# Designing a minibinder for a chagasin-domain protein

An exposed β-strand edge poses a mixed chemical problem: its backbone offers hydrogen bonds, while its side chains here set greasy isoleucine and valine beside charged arginines. This edge belongs to a proteinase inhibitor I42 chagasin domain-containing protein from Actinomycetes, and a 72-residue minibinder pairs its first strand with it.

Target sequence: MKTATRLTASLALGMALAATTAAVPGDATAAPHPHQIRAARSVTLTNADDGRTVTVARGDTVTVKLTGIRDQGVRWAWSEPAATAPGVLRRSRGGTSPDGGASAVFRAVGRGTSDVTAYRRCVAAPGHVCPRIVIRWRAAVVVK

Starting binder: MKVKIYKEDGDYYLERIDDNGKLRGIIRVTKDGTAYITKDYGLTEEEIKELFEKYKKYIPNSPPNVTFKVED

All structures and binding effects described here are computed, and none is measured. Each mutant is built on and compared with the current lead, initially the starting binder.

## 1. p.Lys57Ala and p.Pro60Glu

The binder's helical Lys57 rests against target Gln72, while its loop residue Pro60 has no steady target contact. What happens when they become alanine and glutamate?

The mutant is predicted to bind far worse, with no reliable pose. Lost packing or a loosened loop could be responsible.

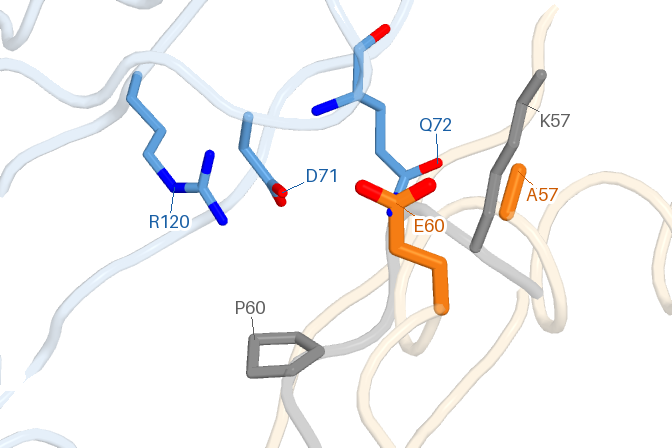
The p.Lys57Ala and p.Pro60Glu mutant overlaid on the lead's pose near target Asp71, Gln72 and Arg120, with old side chains gray, new ones orange and target residues blue. Each close-up shows one of several predicted models, with close polar atoms joined by dashes; some don't hold up in repeat predictions, and the text doesn't count them.

## 2. p.Tyr6Arg

Tyr6, on the binder's first strand, lies against target Arg136. Can arginine take its place?

Predicted binding is far worse, and the binder cannot be placed confidently. A positive charge beside Arg136 probably replaces favorable aromatic packing with repulsion.

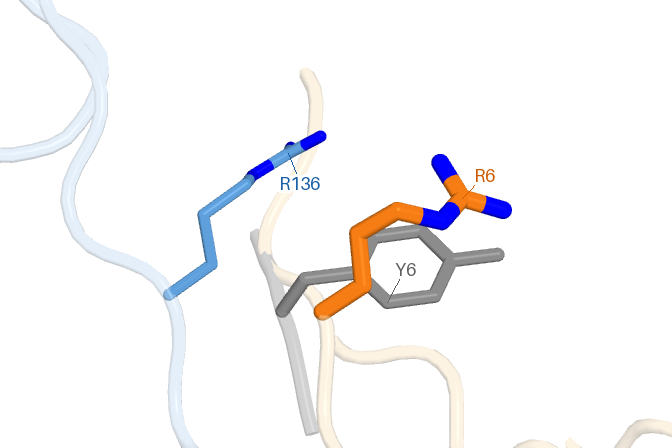
The p.Tyr6Arg mutant overlaid on the lead's pose beside target Arg136.

## 3. p.Asp19Gln and p.Lys57Thr

Binder loop residue Asp19 forms a salt bridge with target Arg132, and binder Lys57 touches target Gln72. What if both become neutral and polar?

Predicted binding is about the same, so the lead stays. Gln19 loses the bridge, but Thr57 hydrogen-bonds to Gln72, which binder Tyr58 now also touches. Gains may offset the loss.

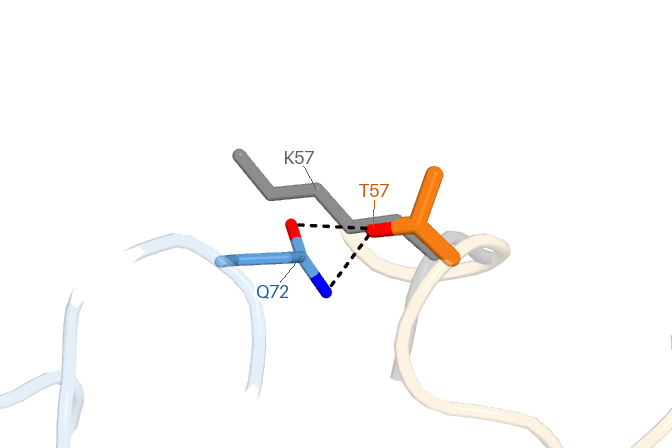
The p.Lys57Thr mutation beside target Gln72.

## 4. p.Lys4Met

Lys4, on the binder's pairing strand, leans on target Val134. How does uncharged methionine compare?

This mutant is predicted to bind about as well and is not kept. Met4 retains Val134 and reaches target Tyr119, but the added contact brings no evident benefit.

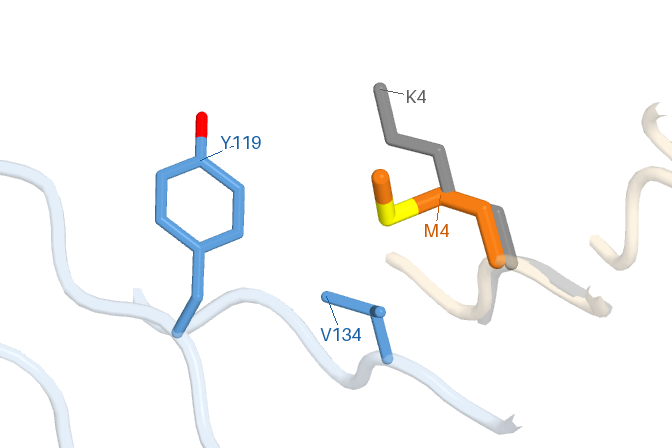
The p.Lys4Met mutation with target Tyr119 and Val134.

## 5. p.Lys4Arg and p.Glu8Gly

Along that binder strand, Lys4 meets target Val134, and Glu8 forms salt bridges with target Arg136 and Arg138. What do arginine and glycine do here?

The pair is predicted to bind far worse and yields no trustworthy pose. Glycine cannot make those bridges and tends to destabilize strands, though Arg4 may share the blame.

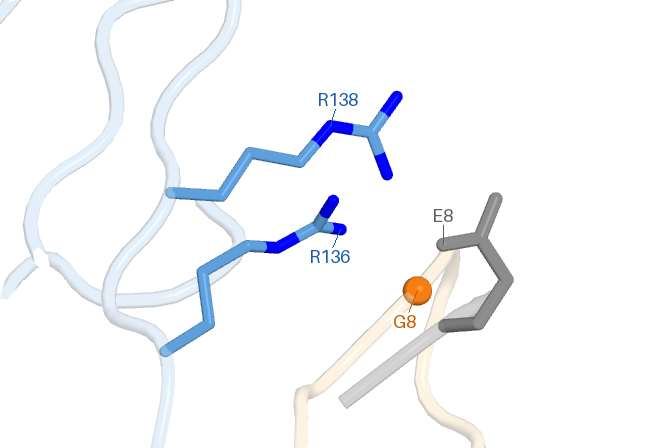
The p.Glu8Gly mutation with target Arg136 and Arg138.

## 6. p.Lys2Leu

Near the start of the binder's strand, Lys2 lies against target Arg132. How does leucine fare there?

The mutant is predicted to bind better and becomes the current lead. Leu2 touches target Arg132, Ile133 and Val134, while binder Tyr58 gains target Gln72. Leucine probably covers more nonpolar surface while removing a positive charge beside arginine.

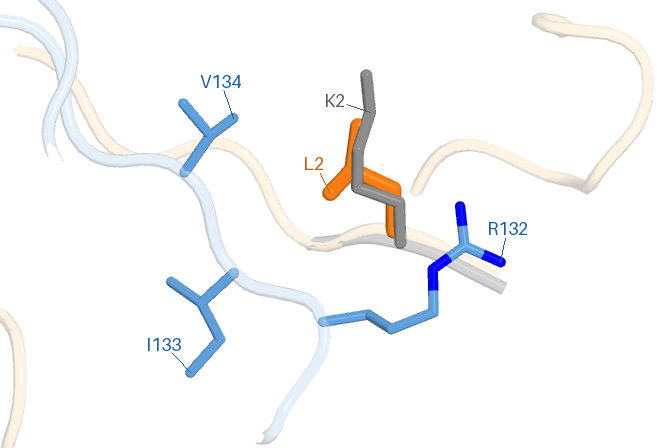
The p.Lys2Leu mutation with target Arg132, Ile133 and Val134.

## 7. p.Lys7Asn and p.Asp19Asn

Binder strand residue Lys7 touches target Asp50 and makes a backbone hydrogen bond to target Arg136; binder Asp19 pairs with target Arg132. Can asparagine serve at both positions?

The result is worse predicted binding. The backbone bond survives, but the Asp50 contact, the Arg132 bridge and binder Tyr58's contact with target Gln72 disappear. Losing either charge partnership could explain the decline.

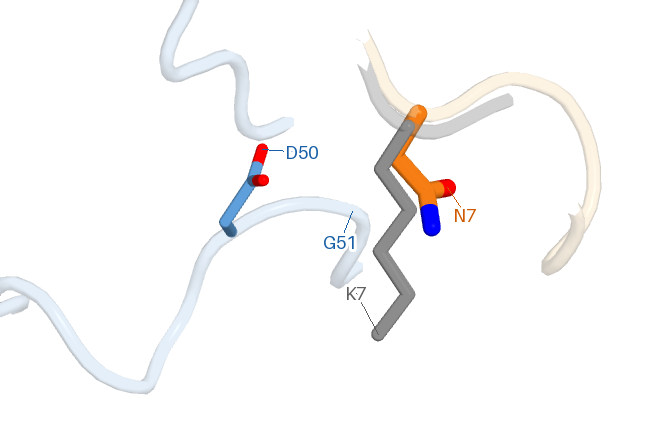
The p.Lys7Asn mutation near target Asp50 and Gly51.

## 8. p.Asp72Asn

The binder's terminal Asp72 has no lasting contact with the target. Does its charge matter?

Predicted binding is essentially unchanged, and the lead stands. Asn72 also stays clear of the target, which probably explains the indifference.

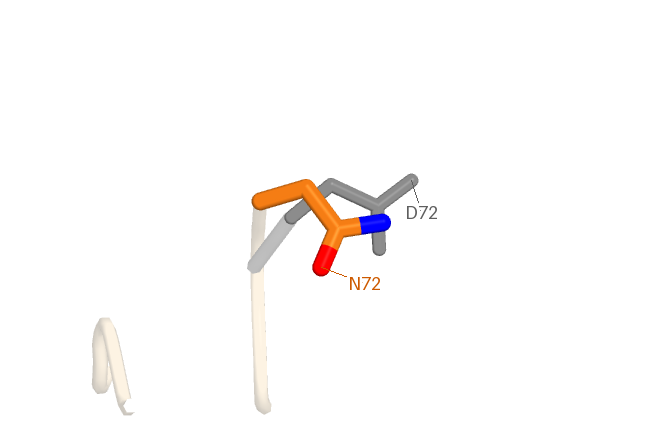
The p.Asp72Asn mutation, with the old binder overlaid on the new pose and no target residue close enough to draw.

## 9. p.Asn20Asp

Asn20 sits in a binder loop without a steady target partner. What does a negative charge do there?

The mutant is predicted to bind much like the lead, which is retained. Asp20 finds no partner either, and binder Tyr58 loses target Gln72 at no apparent cost.

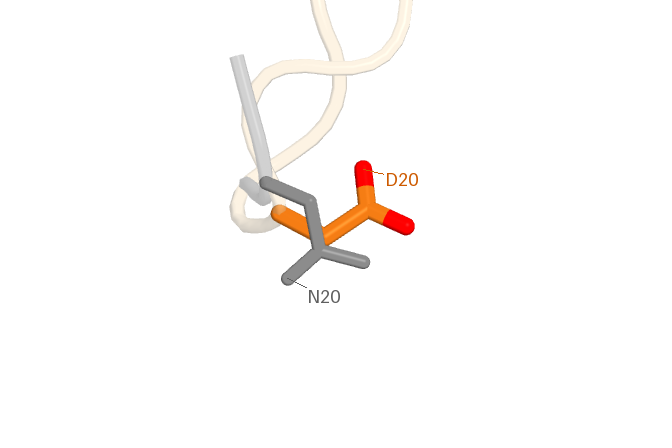
The p.Asn20Asp mutation, with no target residue near enough to show.

## 10. p.Tyr58Ile

From the binder's helix, Tyr58 presses against target Gln72, Trp76 and Ile133. How does isoleucine compare with the ring?

It is predicted to bind far worse. Ile58 loses all three partners and touches target Ile135 instead. A short, branched side chain probably cannot span the surface that tyrosine covers.

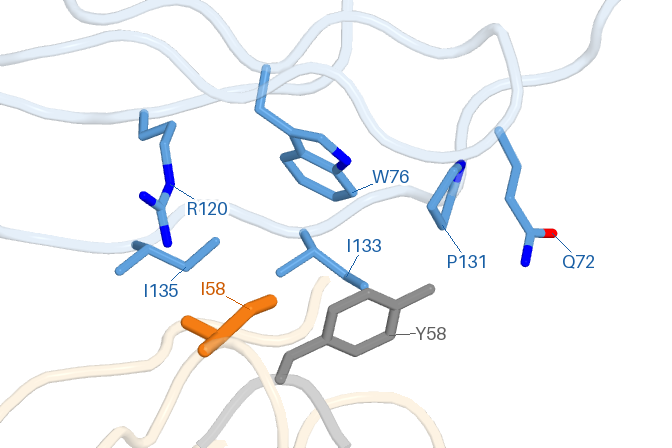
The p.Tyr58Ile mutation among target residues including Gln72, Trp76, Ile133 and Ile135.

## 11. p.Lys7Arg

Binder Lys7 contacts target Asp50 and shares a backbone hydrogen bond with target Arg136. What if arginine supplies the positive charge?

Binding is predicted to worsen. Arg7 keeps the backbone bond but loses Asp50, as Asn7 did, suggesting that lysine's shape matters and charge alone is insufficient.

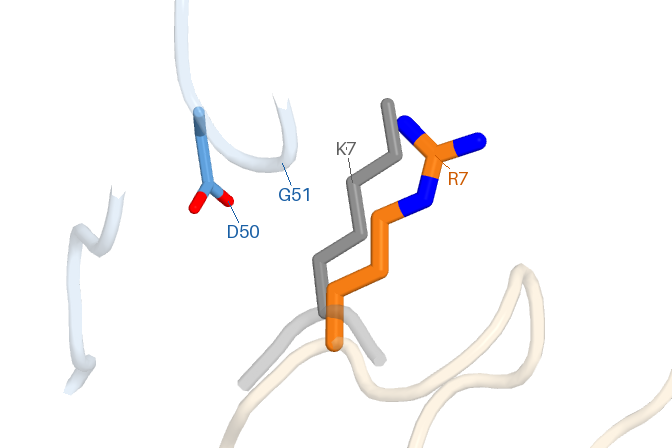
The p.Lys7Arg mutation near target Asp50 and Gly51.

## 12. p.Ile5Glu and p.Tyr58Phe

Binder Ile5 pairs its backbone with target Val134 and Arg136 and touches Ile135; binder Tyr58 meets target Gln72, Trp76 and Ile133. What follows from glutamate and phenylalanine?

Far worse binding is predicted, without a dependable pose. A charge against nonpolar Ile135 seems the likelier cause, but losing tyrosine's hydroxyl is not tested separately.

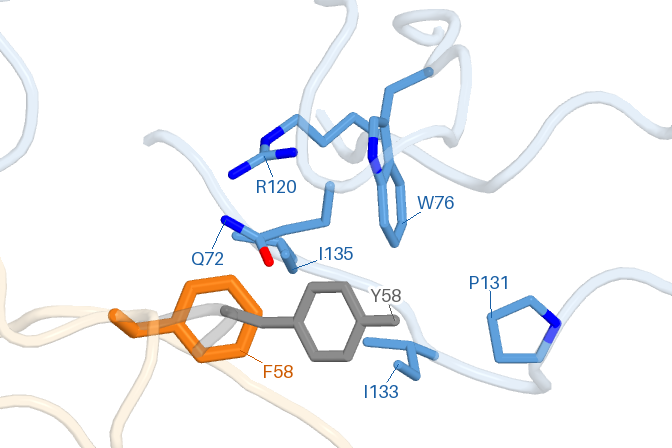
The p.Tyr58Phe mutation overlaid on the lead's pose near target Gln72, Trp76, Ile133 and Ile135.

## 13. p.Val3Glu and p.Tyr58Glu

Binder Val3 pairs backbone to backbone with target Arg132 and Val134, while binder Tyr58 covers target Gln72, Trp76 and Ile133. How do two glutamates suit this arginine-rich site?

The mutant is predicted to bind far worse, and no convincing complex emerges. Glutamate favors strands less than valine and lacks tyrosine's ring, so either mutation could be damaging.

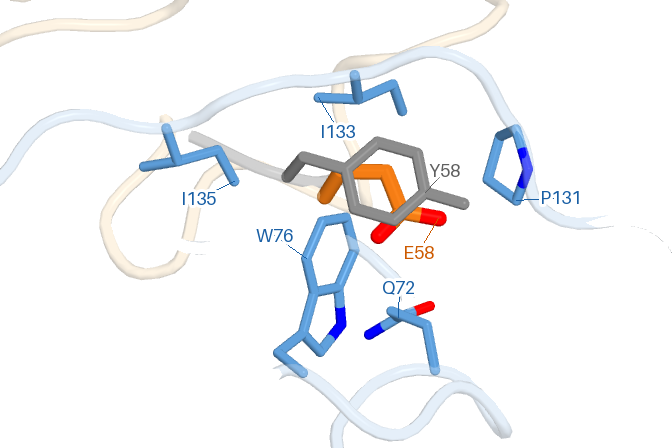
The p.Tyr58Glu mutation overlaid on the lead's pose near target Gln72, Trp76 and Ile133.

## 14. p.Lys4Leu and p.Ile48Lys

Binder Lys4 touches target Val134, whereas Ile48, in the binder's helix, has no regular target contact. What happens with leucine and lysine, respectively?

Predicted binding holds about level, and neither mutation is adopted here. Leu4 keeps Val134 and Lys48 engages nothing on the target. Both may be neutral, or their effects may cancel.

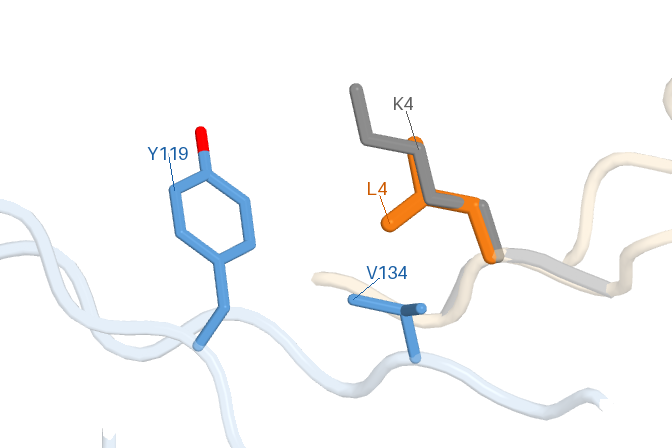
The p.Lys4Leu mutation with target Tyr119 and Val134.

## 15. p.Met1Leu and p.Lys4Glu

Binder Met1 only grazes target Arg132, and binder Lys4 rests on target Val134. What comes of a terminal leucine and a reversed charge?

This mutant is predicted to bind worse. Both new residues keep the old contacts, while binder Tyr58 loses target Gln72. That loss appeared harmless in mutant 9, so the contacts leave this decline unexplained.

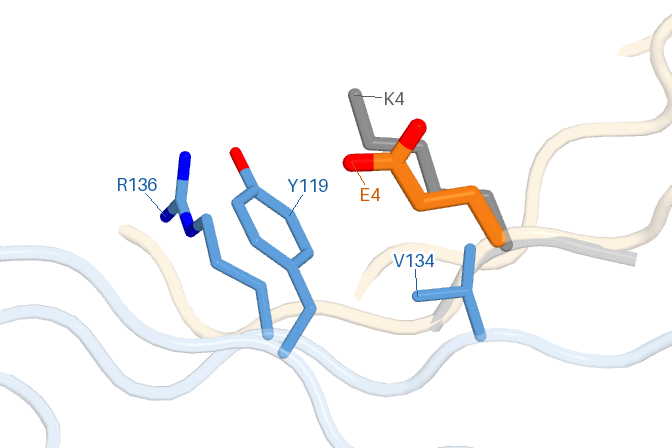
The p.Lys4Glu mutation with target Tyr119, Val134 and Arg136.

## 16. p.Lys4Leu and p.Arg16Tyr

Binder Lys4 adjoins target Val134, while Arg16, on the binder's second strand, lacks a steady target contact. How do leucine and tyrosine fare together?

They are predicted to bind better, making this the current lead. Leu4 keeps Val134, and Tyr16 has no steady target partner. Binder Ile5 regains target Ile133, a contact present at the start; binder Leu2 loses Val134, and binder Lys57 and Tyr58 leave target Gln72.

These shifts offer no clear explanation. Shedding two positive charges may suit the arginine-rich site, but neither mutation is tested alone.

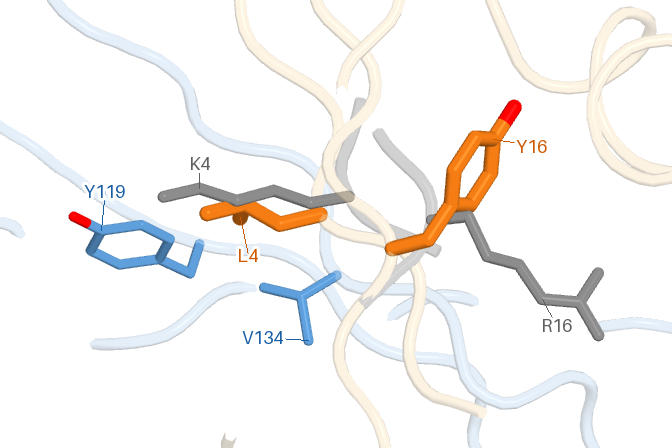
The p.Lys4Leu and p.Arg16Tyr mutations with target Tyr119 and Val134.

## What the predictions favor

The best design overall carries p.Lys2Leu, p.Lys4Leu and p.Arg16Tyr. It is predicted to bind far better than the start, with a confidently modelled interface.

Final binder: MLVLIYKEDGDYYLEYIDDNGKLRGIIRVTKDGTAYITKDYGLTEEEIKELFEKYKKYIPNSPPNVTFKVED

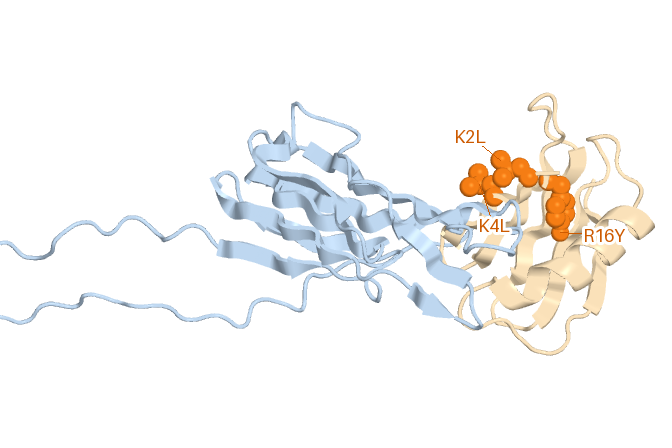
The whole final complex, with the target pale blue, the binder pale orange and side chains that differ from the start as orange spheres.

The predictions favor a binder strand whose Val3 and Ile5 pair with the backbone of target Arg132, Val134 and Arg136. Its first half suits nonpolar side chains, most clearly leucine at position 2, while position 4 accepts lysine, methionine or leucine. Farther along, they favor aromatic Tyr6 against target Arg136, Lys7 beside target Asp50, and acidic Glu8 bridging target Arg136 and Arg138.

From the binder's helix, Tyr55 and Tyr58 cover target Ile133, with Tyr58's ring also reaching target Trp76. Binder Asp19 bridges to target Arg132, though that bridge may be replaceable.

The predictions argue against arginine at binder positions 6 or 7 and against isoleucine at 58. Less certainly, because these came with other mutations, they disfavor glycine at 8 and glutamate at 3, 4, 5 or 58.